# A nanobody against a HicA family toxin

The target was a type II toxin-antitoxin system HicA family toxin from Micrococcales.

Target sequence: MVRAVPHRTVIAFLHHRGWWLDRVRGSHEVWRGPDGGRLVLPRHREVSPGVVRQLLRVFPDAPDGWR

Starting nanobody, numbered sequentially along the chain: QVQLQESGGGLVQAGGSLRLSCAASGRTSSLFMMGWFRQAPGTEREFVAAIKVKSGRIYYADSVKGRFTISIDKAKNTVYLQMNSLKPEDTAVYYCAAILRESSTNFLQYWGQGTQVTVSS

Modelled complex:
């Protein structure tokens, strides 16, 4: 079962993987990765399970607690 | 607060070289990563290179691998980008970026003001 994850926890995870916040567009953040990756993260206190599911596809090695 | 000062930009002919520097000042004890991005007019800003301050792990965009080298002088909190074999496509404003890790979940991100690199054919 994929769970919601606090936004600050997702941010810390992304930074540890070498990703940067490129810009904020309205209620969304655009993140860029070192291999040319791009992802959009909604700016809510909690990152919804649907968004976490998308992150798990990009980062299959993400913490087990996200599942 | 951290301030980032870029230098080394300019005009160079294709095939030439430039070395960019970015010095971090202020509260730098928690520097986690430093790197470079670039943006040409009408395009999205793109990742170029980064280095993790403590581990020395390095990342490069595919478009610059083999031509650009990132390095860091930890004593000066200064990151360098050696740019060789420059192409007109490398023309952009180059931005320094830094990430500070103040705790396991508290990261701060800073951008420099940018330095122009122009590669003429």
């Amino acid at each position: 079962m994929v769970r919601a994850v606090p936004h600050r926890t997702v941010i810390a995870f992304l930074h540890h993987r070498g990703w940067w916040l490129d810009r904020v567009r309205g209620s969304h953040e655009v993140w860029r990765g070192p291999d040319g990756g791009r992802l959009v993260l909604p700016r809510h206190r909690e990152v919804s399970p649907g968004v976490v599911r998308q992150l798990l596809r990009v980062f299959p090695d993400a913490p087990d607690g996200w599942r | 607060q951290v301030q980032l000062q870029e230098s080394g930009g300019g005009l160079v002919q294709a095939g030439g070289s430039l070395r960019l520097s970015c010095a971090a000042s202020g509260r730098t004890s928690s520097l986690f990563m430093m790197g470079w991005f670039r943006q040409a007019p009408g395009t999205e800003r793109e990742f170029v290179a980064a280095i993790k301050v403590k581990s020395g792990r390095i990342y490069y965009a595919d478009s610059v691998k083999g031509r650009f080298t990132i390095s860091i002088d930890k004593a000066k909190n200064t990151v360098y980008l050696q740019m060789n074999s420059l192409k007109p496509e490398d023309t952009a404003v180059y931005y320094c970026a830094a990430i500070l890790r103040e705790s396991s979940t508290n990261f701060l991100q800073y951008w420099g003001q940018g330095t122009q690199v122009t590669v003429s054919s």

The structures and binding changes were all a model's predictions for each variant, not measurements.

## CDR1 and CDR3 at the target's His15, His16 and Trp20

We began with Phe32→Arg, which seemed to diminish predicted affinity sharply. In the binder's CDR1, Phe32 had rested against His15 and His16 on a target helix, and with arginine the model could not place the binder reliably. A flexible, charged chain was probably a poor stand-in for a flat ring beside two histidines. The starting nanobody remained the baseline.

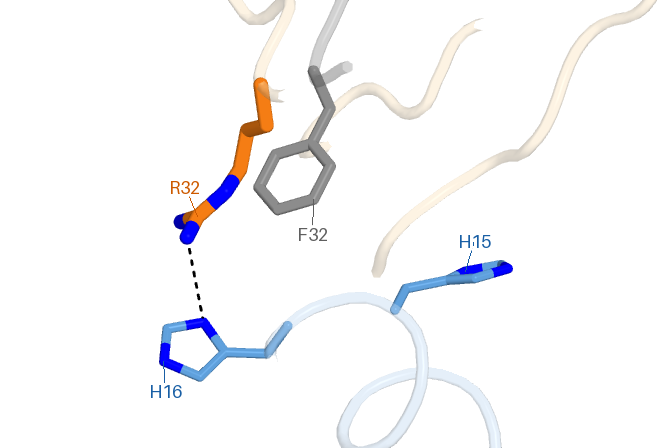
Phe32→Arg beside the target's His15 and His16, with the old side chain gray, the new one orange and target residues blue. Only one of the repeated predictions is pictured each time, with dashes for its possible hydrogen bonds; the text follows the consensus of the predictions, so the two can differ.

Under Ile99→Val/Ser104→Asn, both in CDR3, predicted binding was far better. Valine kept isoleucine's contacts with the target's His15 and Trp20, while asparagine, like serine, only grazed the target's Ala12. The smaller valine may have fitted more comfortably, but the contacts did not explain the gain, and neither substitution was tried alone. This design became the baseline.

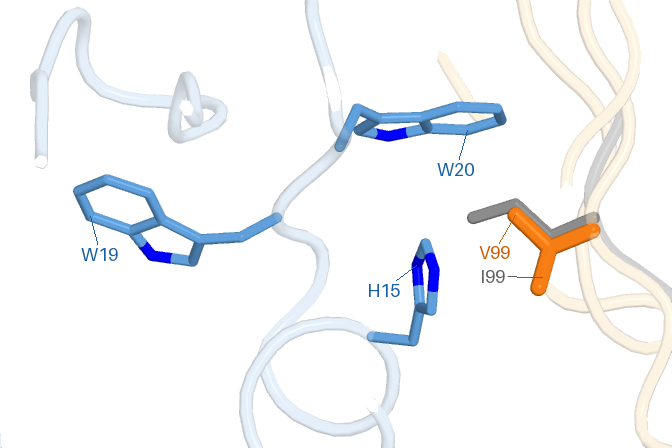
Ile99→Val with the target's His15, Trp19 and Trp20.

With Val99→Leu, the binder was expected to bind far less avidly. Leucine still met the target's His15 and Trp20, and the binder's Asn104 gained a backbone hydrogen bond to the target's His16. However, the binder's Phe32, Ala50 and Tyr59 lost their packing against the target's His15, Trp20 and Gly18, respectively. Leucine's longer reach may have propped the surfaces apart, and valine stayed.

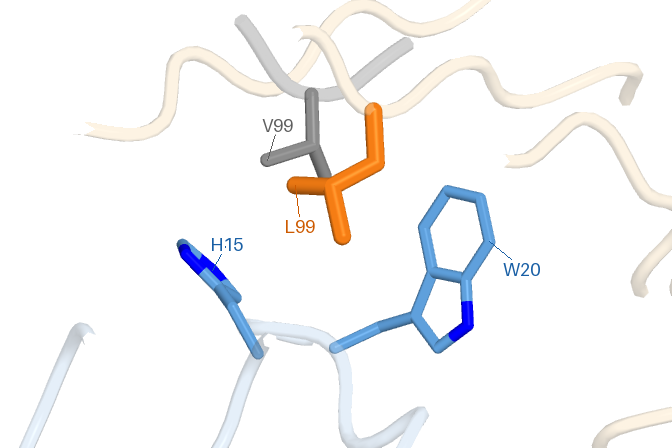
Val99→Leu with the target's His15 and Trp20.

Phe32→Tyr/Ala98→Ile appeared to weaken modelled affinity greatly. Tyrosine only brushed the target's His15 and His16, where phenylalanine had packed, and the binder's Tyr59 came away from the target's Gly18. Position 98 in CDR3 hardly touched the target's Trp20 before or after. Either the added hydroxyl or the added bulk could have disturbed the fit.

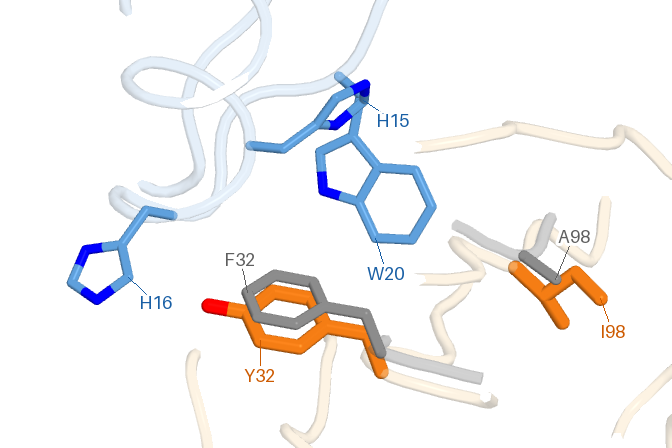
Phe32→Tyr/Ala98→Ile with the target's His15, His16 and Trp20.

Under Val99→Thr/Arg101→Asn/Phe107→Tyr, computed binding was much worse, and no dependable complex emerged. In the baseline's CDR3, Phe107 lay across the target's Ala12, His15 and His16, while Arg101 scarcely reached His16. Putting hydroxyls on two nonpolar packing residues may have been costly, since a buried hydroxyl needs a partner, but the three effects could not be separated.

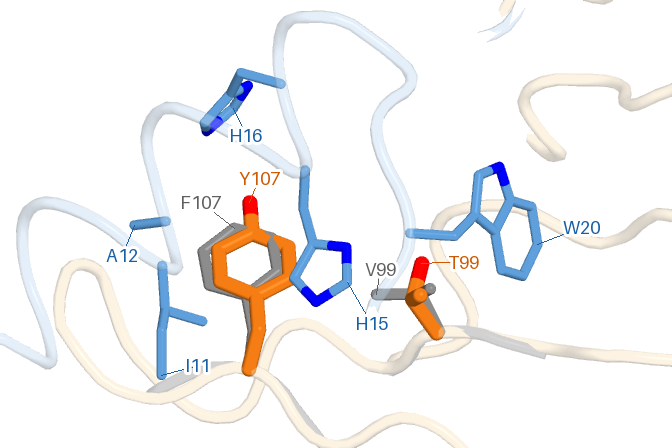
Val99→Thr/Phe107→Tyr, overlaid on the baseline pose, with the target's Ile11, Ala12, His15, His16 and Trp20.

## Around the target's Gly18, Trp20 and Pro34

With Met34→Gly/Tyr59→Phe, the binder was predicted to hold the target less avidly. In CDR2, phenylalanine preserved tyrosine's contacts with the target's Gly18 and Pro34, and binder position 34 stayed at the fringe of the target's Trp20. Elsewhere, the binder's Met33 gained the target's His15, while its Phe107 lost the target's His16. Residue 34 usually points into a nanobody's core, so glycine may have loosened the support for CDR1.

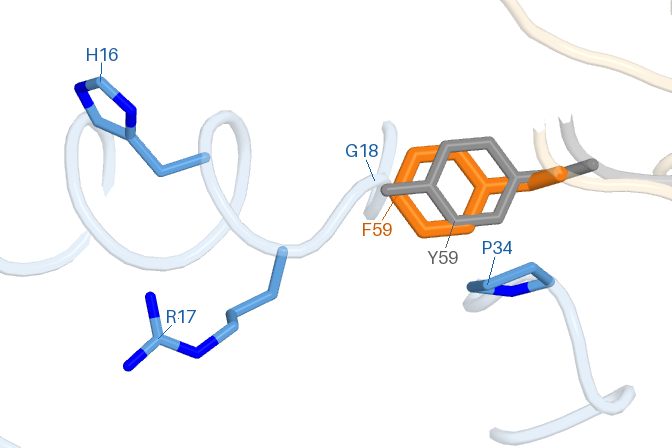
Tyr59→Phe with the target's His16, Arg17, Gly18 and Pro34.

Gly35→Ser/Tyr59→Phe/Val99→Trp seemed to cut predicted affinity severely, leaving the binder's placement uncertain. The binder's Gly35 and Val99 had both been near the target's Trp20, one skimming it and the other packed against it. Enlarging both plausibly crowded that ring, though there were no trustworthy new contacts to confirm it.

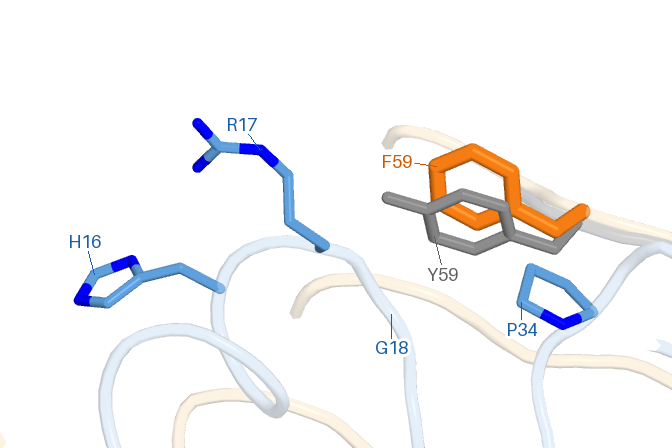
Tyr59→Phe, overlaid on the baseline pose, with the target's His16, Arg17, Gly18 and Pro34.

Under Ala98→Pro, modelled binding was far worse. Alanine had made only glancing contact with the target's Trp20, and proline made no lasting contact at all. The binder shifted, its Met33 and Ala50 leaving the target's Trp20 and its Tyr59 leaving the target's Gly18. Proline restricts the backbone and lacks an amide hydrogen, so it probably distorted the base of CDR3.

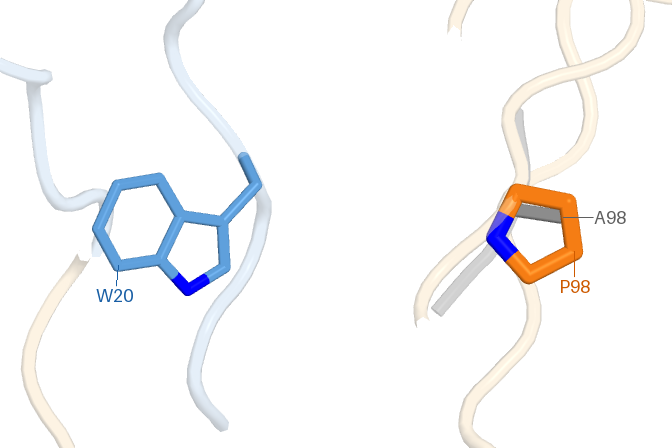
Ala98→Pro with the target's Trp20.

With Lys52→Tyr/Val99→Gly/Phe107→Val, the binder was expected to bind much less avidly, and it docked in a different way. In CDR2, Lys52 had hydrogen-bonded to the backbone of the target's His16; tyrosine instead bonded to the target's His15 and Leu21 backbone and leaned on its Trp20 and Leu21. The binder's Gly99 scarcely met Trp20, and its Val107 lay on that ring, away from the helix. Trimming two hydrophobic side chains probably removed support for the original arrangement.

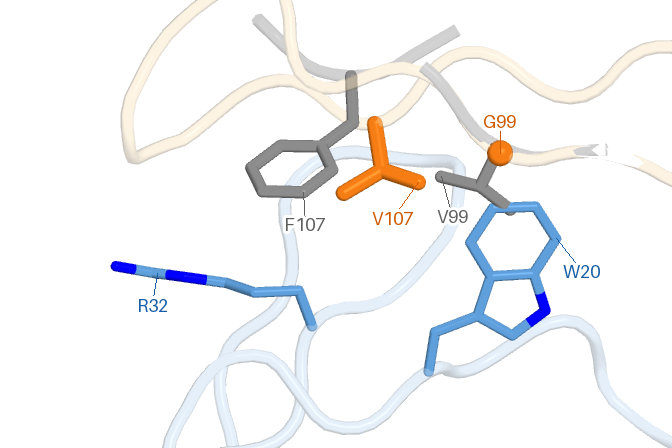
Val99→Gly/Phe107→Val, with the baseline binder overlaid on the new pose, beside the target's Trp20 and Arg32.

Gly35→Ala appeared to diminish computed affinity greatly. At the end of CDR1, glycine had only skimmed the target's Trp20, whereas alanine packed against it. So an added contact was no guarantee of improvement. The likeliest reading was that the tryptophan needed the space glycine left open, and even a methyl group intruded.

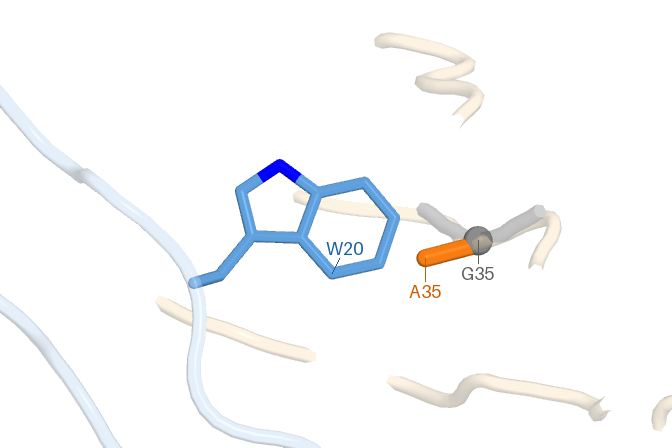
Gly35→Ala with the target's Trp20.

Under Tyr59→Phe/Ala98→Pro/Phe107→Gln, predicted binding was much worse, with no convincing arrangement of the two proteins. The proline had already been damaging alone and might have sufficed here. Glutamine also took away the binder's ring over the target's Ala12, His15 and His16, at a cost this design could not isolate.

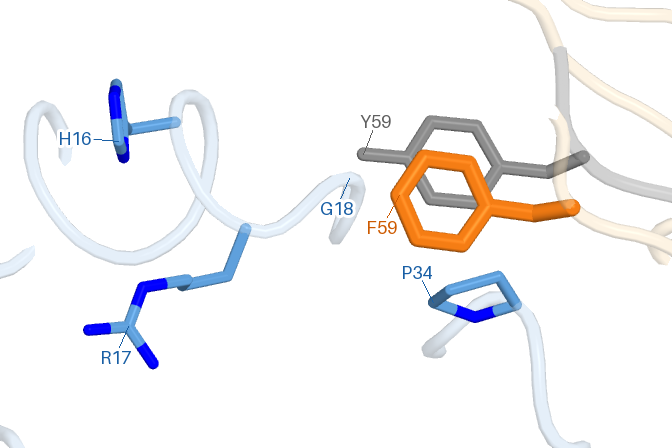
Tyr59→Phe with the target's His16, Arg17, Gly18 and Pro34.

With Gly35→Asn/Tyr59→Pro/Phe107→His, the binder was modelled as binding far less avidly, and its position was unresolved. Asparagine added bulk near the target's Trp20, proline replaced the ring that had covered the target's Gly18 and Pro34, and histidine offered the helix a more polar face. Any of these could have contributed.

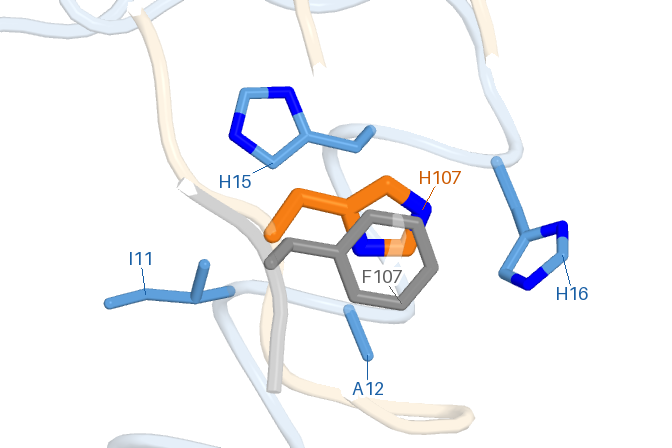
Phe107→His, overlaid on the baseline pose, with the target's Ile11, Ala12, His15 and His16.

Phe32→Leu/Met33→Leu/Gly35→Glu seemed to lower predicted affinity steeply, and the model settled on no reliable complex. The binder's Phe32 had covered the target's His15 and His16, and its Met33 the target's Gly18 and Trp20. The leucines kept those positions hydrophobic but changed their shapes. A charged glutamate in the narrow space by Trp20 was a natural suspect, though an unproven one.

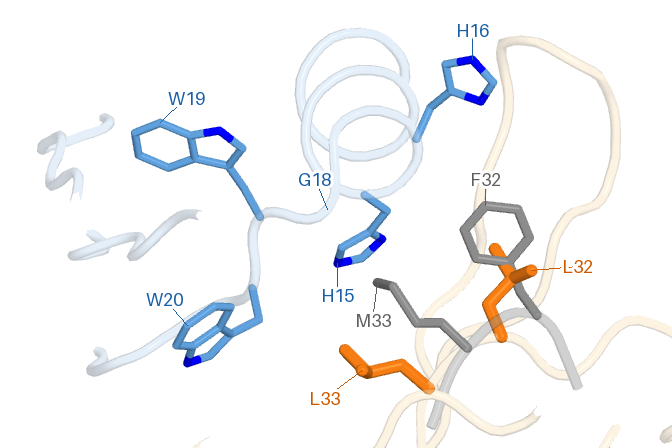
Phe32→Leu/Met33→Leu with the target's His15, His16, Gly18, Trp19 and Trp20.

Under Gly35→Met alone, computed binding was far worse, and the binder could not be placed with confidence. Methionine often packs well on aromatic rings, but it apparently had no room beside the target's Trp20. Together with the alanine result, this suggested that size itself was the obstacle. The baseline still carried only Ile99→Val/Ser104→Asn.

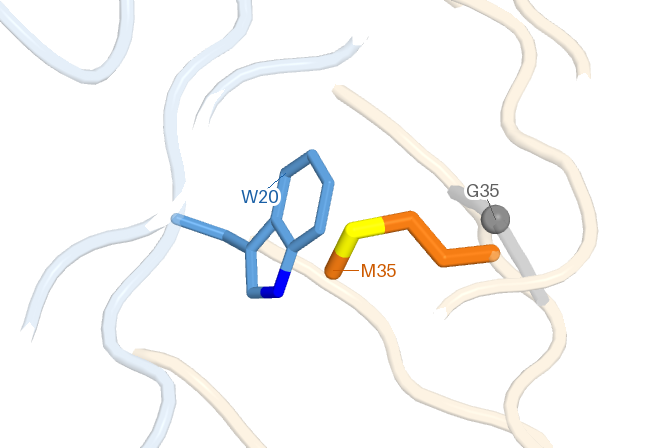
Gly35→Met with the target's Trp20.

## Along the target's helix, from Arg8 toward Trp20

With Thr105→Glu, the binder was predicted to bind more avidly. In CDR3, threonine had simply rested against the target's Arg8. Glutamate formed a salt bridge with that arginine, hydrogen-bonded to the target's Thr9, and packed against both as well as Ala12. Its length and negative charge seemed to suit this polar end of the helix, and the design became the baseline.

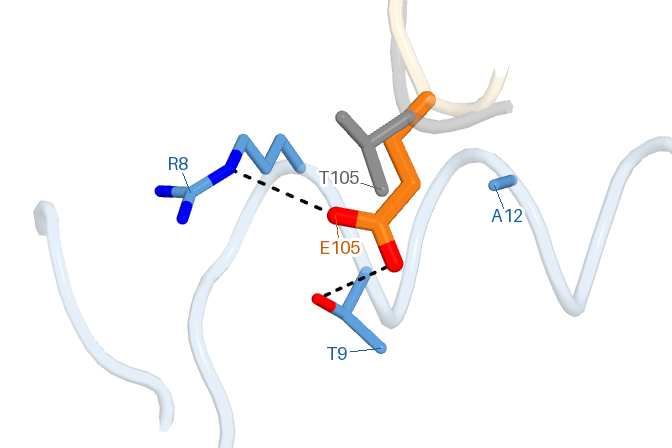
Thr105→Glu with the target's Arg8, Thr9 and Ala12.

Gly35→Ser/Ala50→Gly/Tyr59→Trp appeared to reduce modelled affinity drastically, and yielded no credible docking. Serine filled space beside the target's Trp20, glycine removed a CDR2 methyl group that had supported the same ring, and tryptophan enlarged the side chain facing the target's Gly18 and Pro34. The loss fitted the pattern at binder position 35 without singling it out.

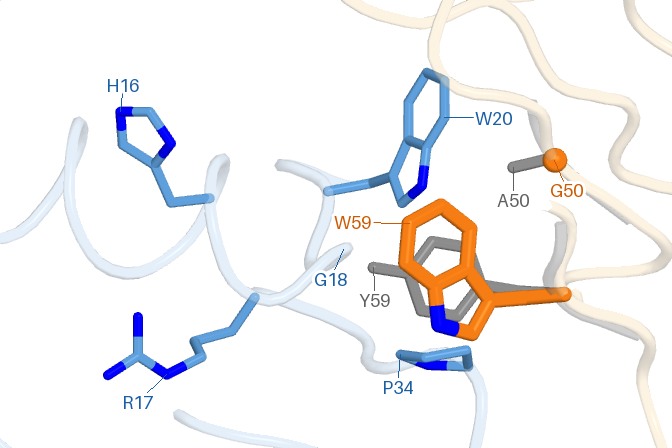
Ala50→Gly/Tyr59→Trp, overlaid on the baseline pose, with the target's His16, Arg17, Gly18, Trp20 and Pro34.

Under Met33→Lys/Arg57→Lys/Tyr59→Thr, predicted binding was better. Methionine had packed against the target's Gly18 and Trp20. The binder's Lys33 lay along the target's His15 and Trp20, hydrogen-bonding to His15 and to the backbones of His15 and Trp19. In CDR2, Thr59 kept the target's Pro34 but gave up its Gly18, and position 57 had no stable contact either way. The binder's Gln109 also lost its packing on the target's Trp20.

Lysine offers a hydrocarbon stem for packing and a tip that donates hydrogen bonds, which made position 33 a plausible source of the gain, although it was never changed alone. All three substitutions entered the baseline.

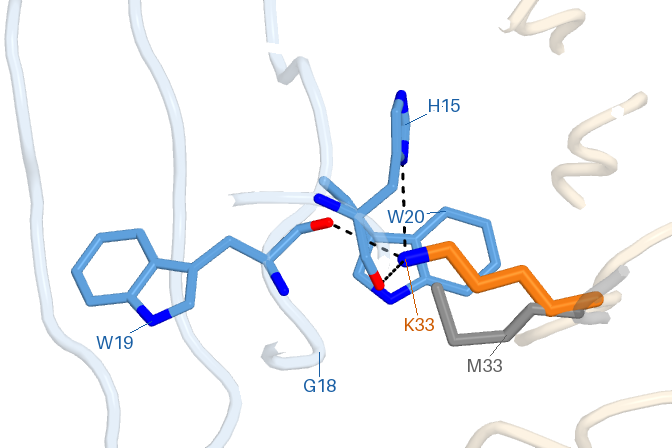
Met33→Lys with the target's His15, Gly18, Trp19 and Trp20.

With Ala98→Ser, the binder was expected to bind about as before. Serine, like alanine, merely brushed the target's Trp20. Being small, it presumably preserved the CDR3 backbone in a way proline had not. The baseline kept alanine.

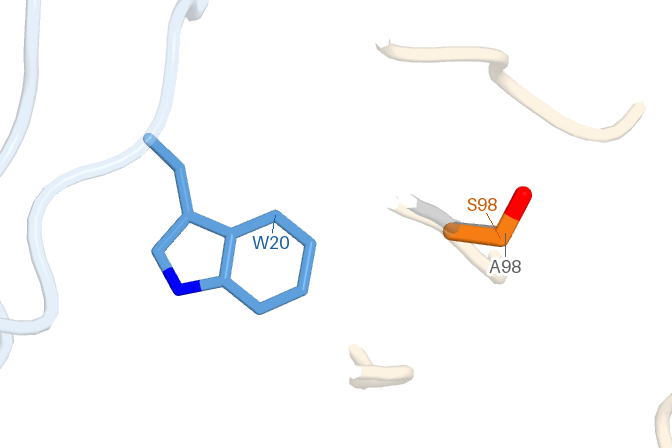
Ala98→Ser with the target's Trp20.

Lys54→Arg/Arg101→Gln/Glu105→Thr seemed to leave predicted affinity essentially intact. Binder position 54 in CDR2 still made no consistent contact, and position 101 still only grazed the target's His16. Thr105 retained packing on the target's Arg8 but lost the salt bridge and the contacts with its Thr9 and Ala12. The contacts did not explain why reversing an earlier gain cost so little; perhaps the other substitutions compensated, or glutamate mattered less in this background. The baseline was unchanged.

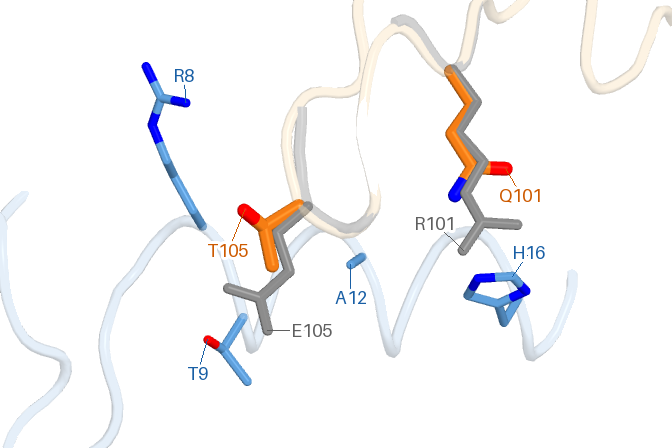
Arg101→Gln/Glu105→Thr with the target's Arg8, Thr9, Ala12 and His16.

## The whole interface

The best design carried Met33→Lys/Arg57→Lys/Tyr59→Thr/Ile99→Val/Ser104→Asn/Thr105→Glu. It was predicted to bind far better than the starting nanobody, with a confidently modelled interface.

Final sequence: QVQLQESGGGLVQAGGSLRLSCAASGRTSSLFKMGWFRQAPGTEREFVAAIKVKSGKITYADSVKGRFTISIDKAKNTVYLQMNSLKPEDTAVYYCAAVLRESNENFLQYWGQGTQVTVSS

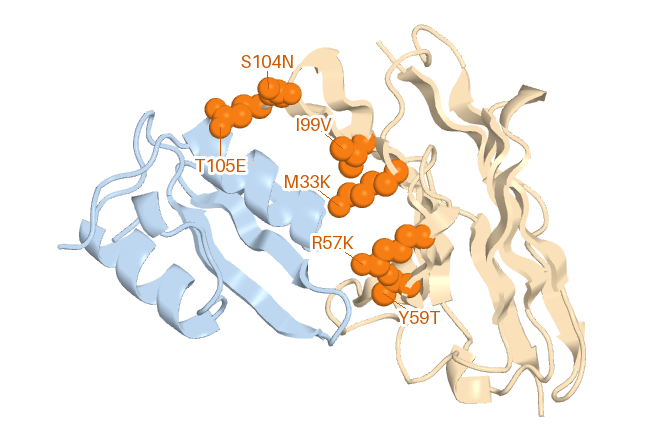
The final complex, with the target pale blue, the binder pale orange and the side chains that differ from the start as orange spheres.

So what did this target want? Above all, the predictions favored a close-fitting hydrophobic cradle for its Trp20, formed by the binder's Phe37, Phe47, Ala50, Ala97 and Val99, with Gly35 leaving room for the ring. Over the target's His15 and His16, they favored keeping the binder's Phe32 and Phe107, although position 107 was only ever changed alongside others. The binder's smaller Thr59 sufficed against the target's Pro34, at least in the company of Lys33 and Lys57.

Around that center, the favored design made polar contacts. The binder's Lys33 and Lys52 hydrogen-bonded to the target's backbone, and its Glu105 paired with the target's Arg8, a benefit that seemed to depend on context. The binder's Glu44 formed salt bridges with the target's Arg32 and Arg38, its Arg45 paired with the target's Asp22, and its Gln109 bonded to the backbone of the target's Leu21, though these three were never varied.

The predictions argued against any side chain at binder position 35, arginine at 32, proline at 98 and leucine at 99. They favored keeping the space around the target's Trp20 snug but uncrowded, and adding hydrogen bonds and complementary charges along its neighboring helix.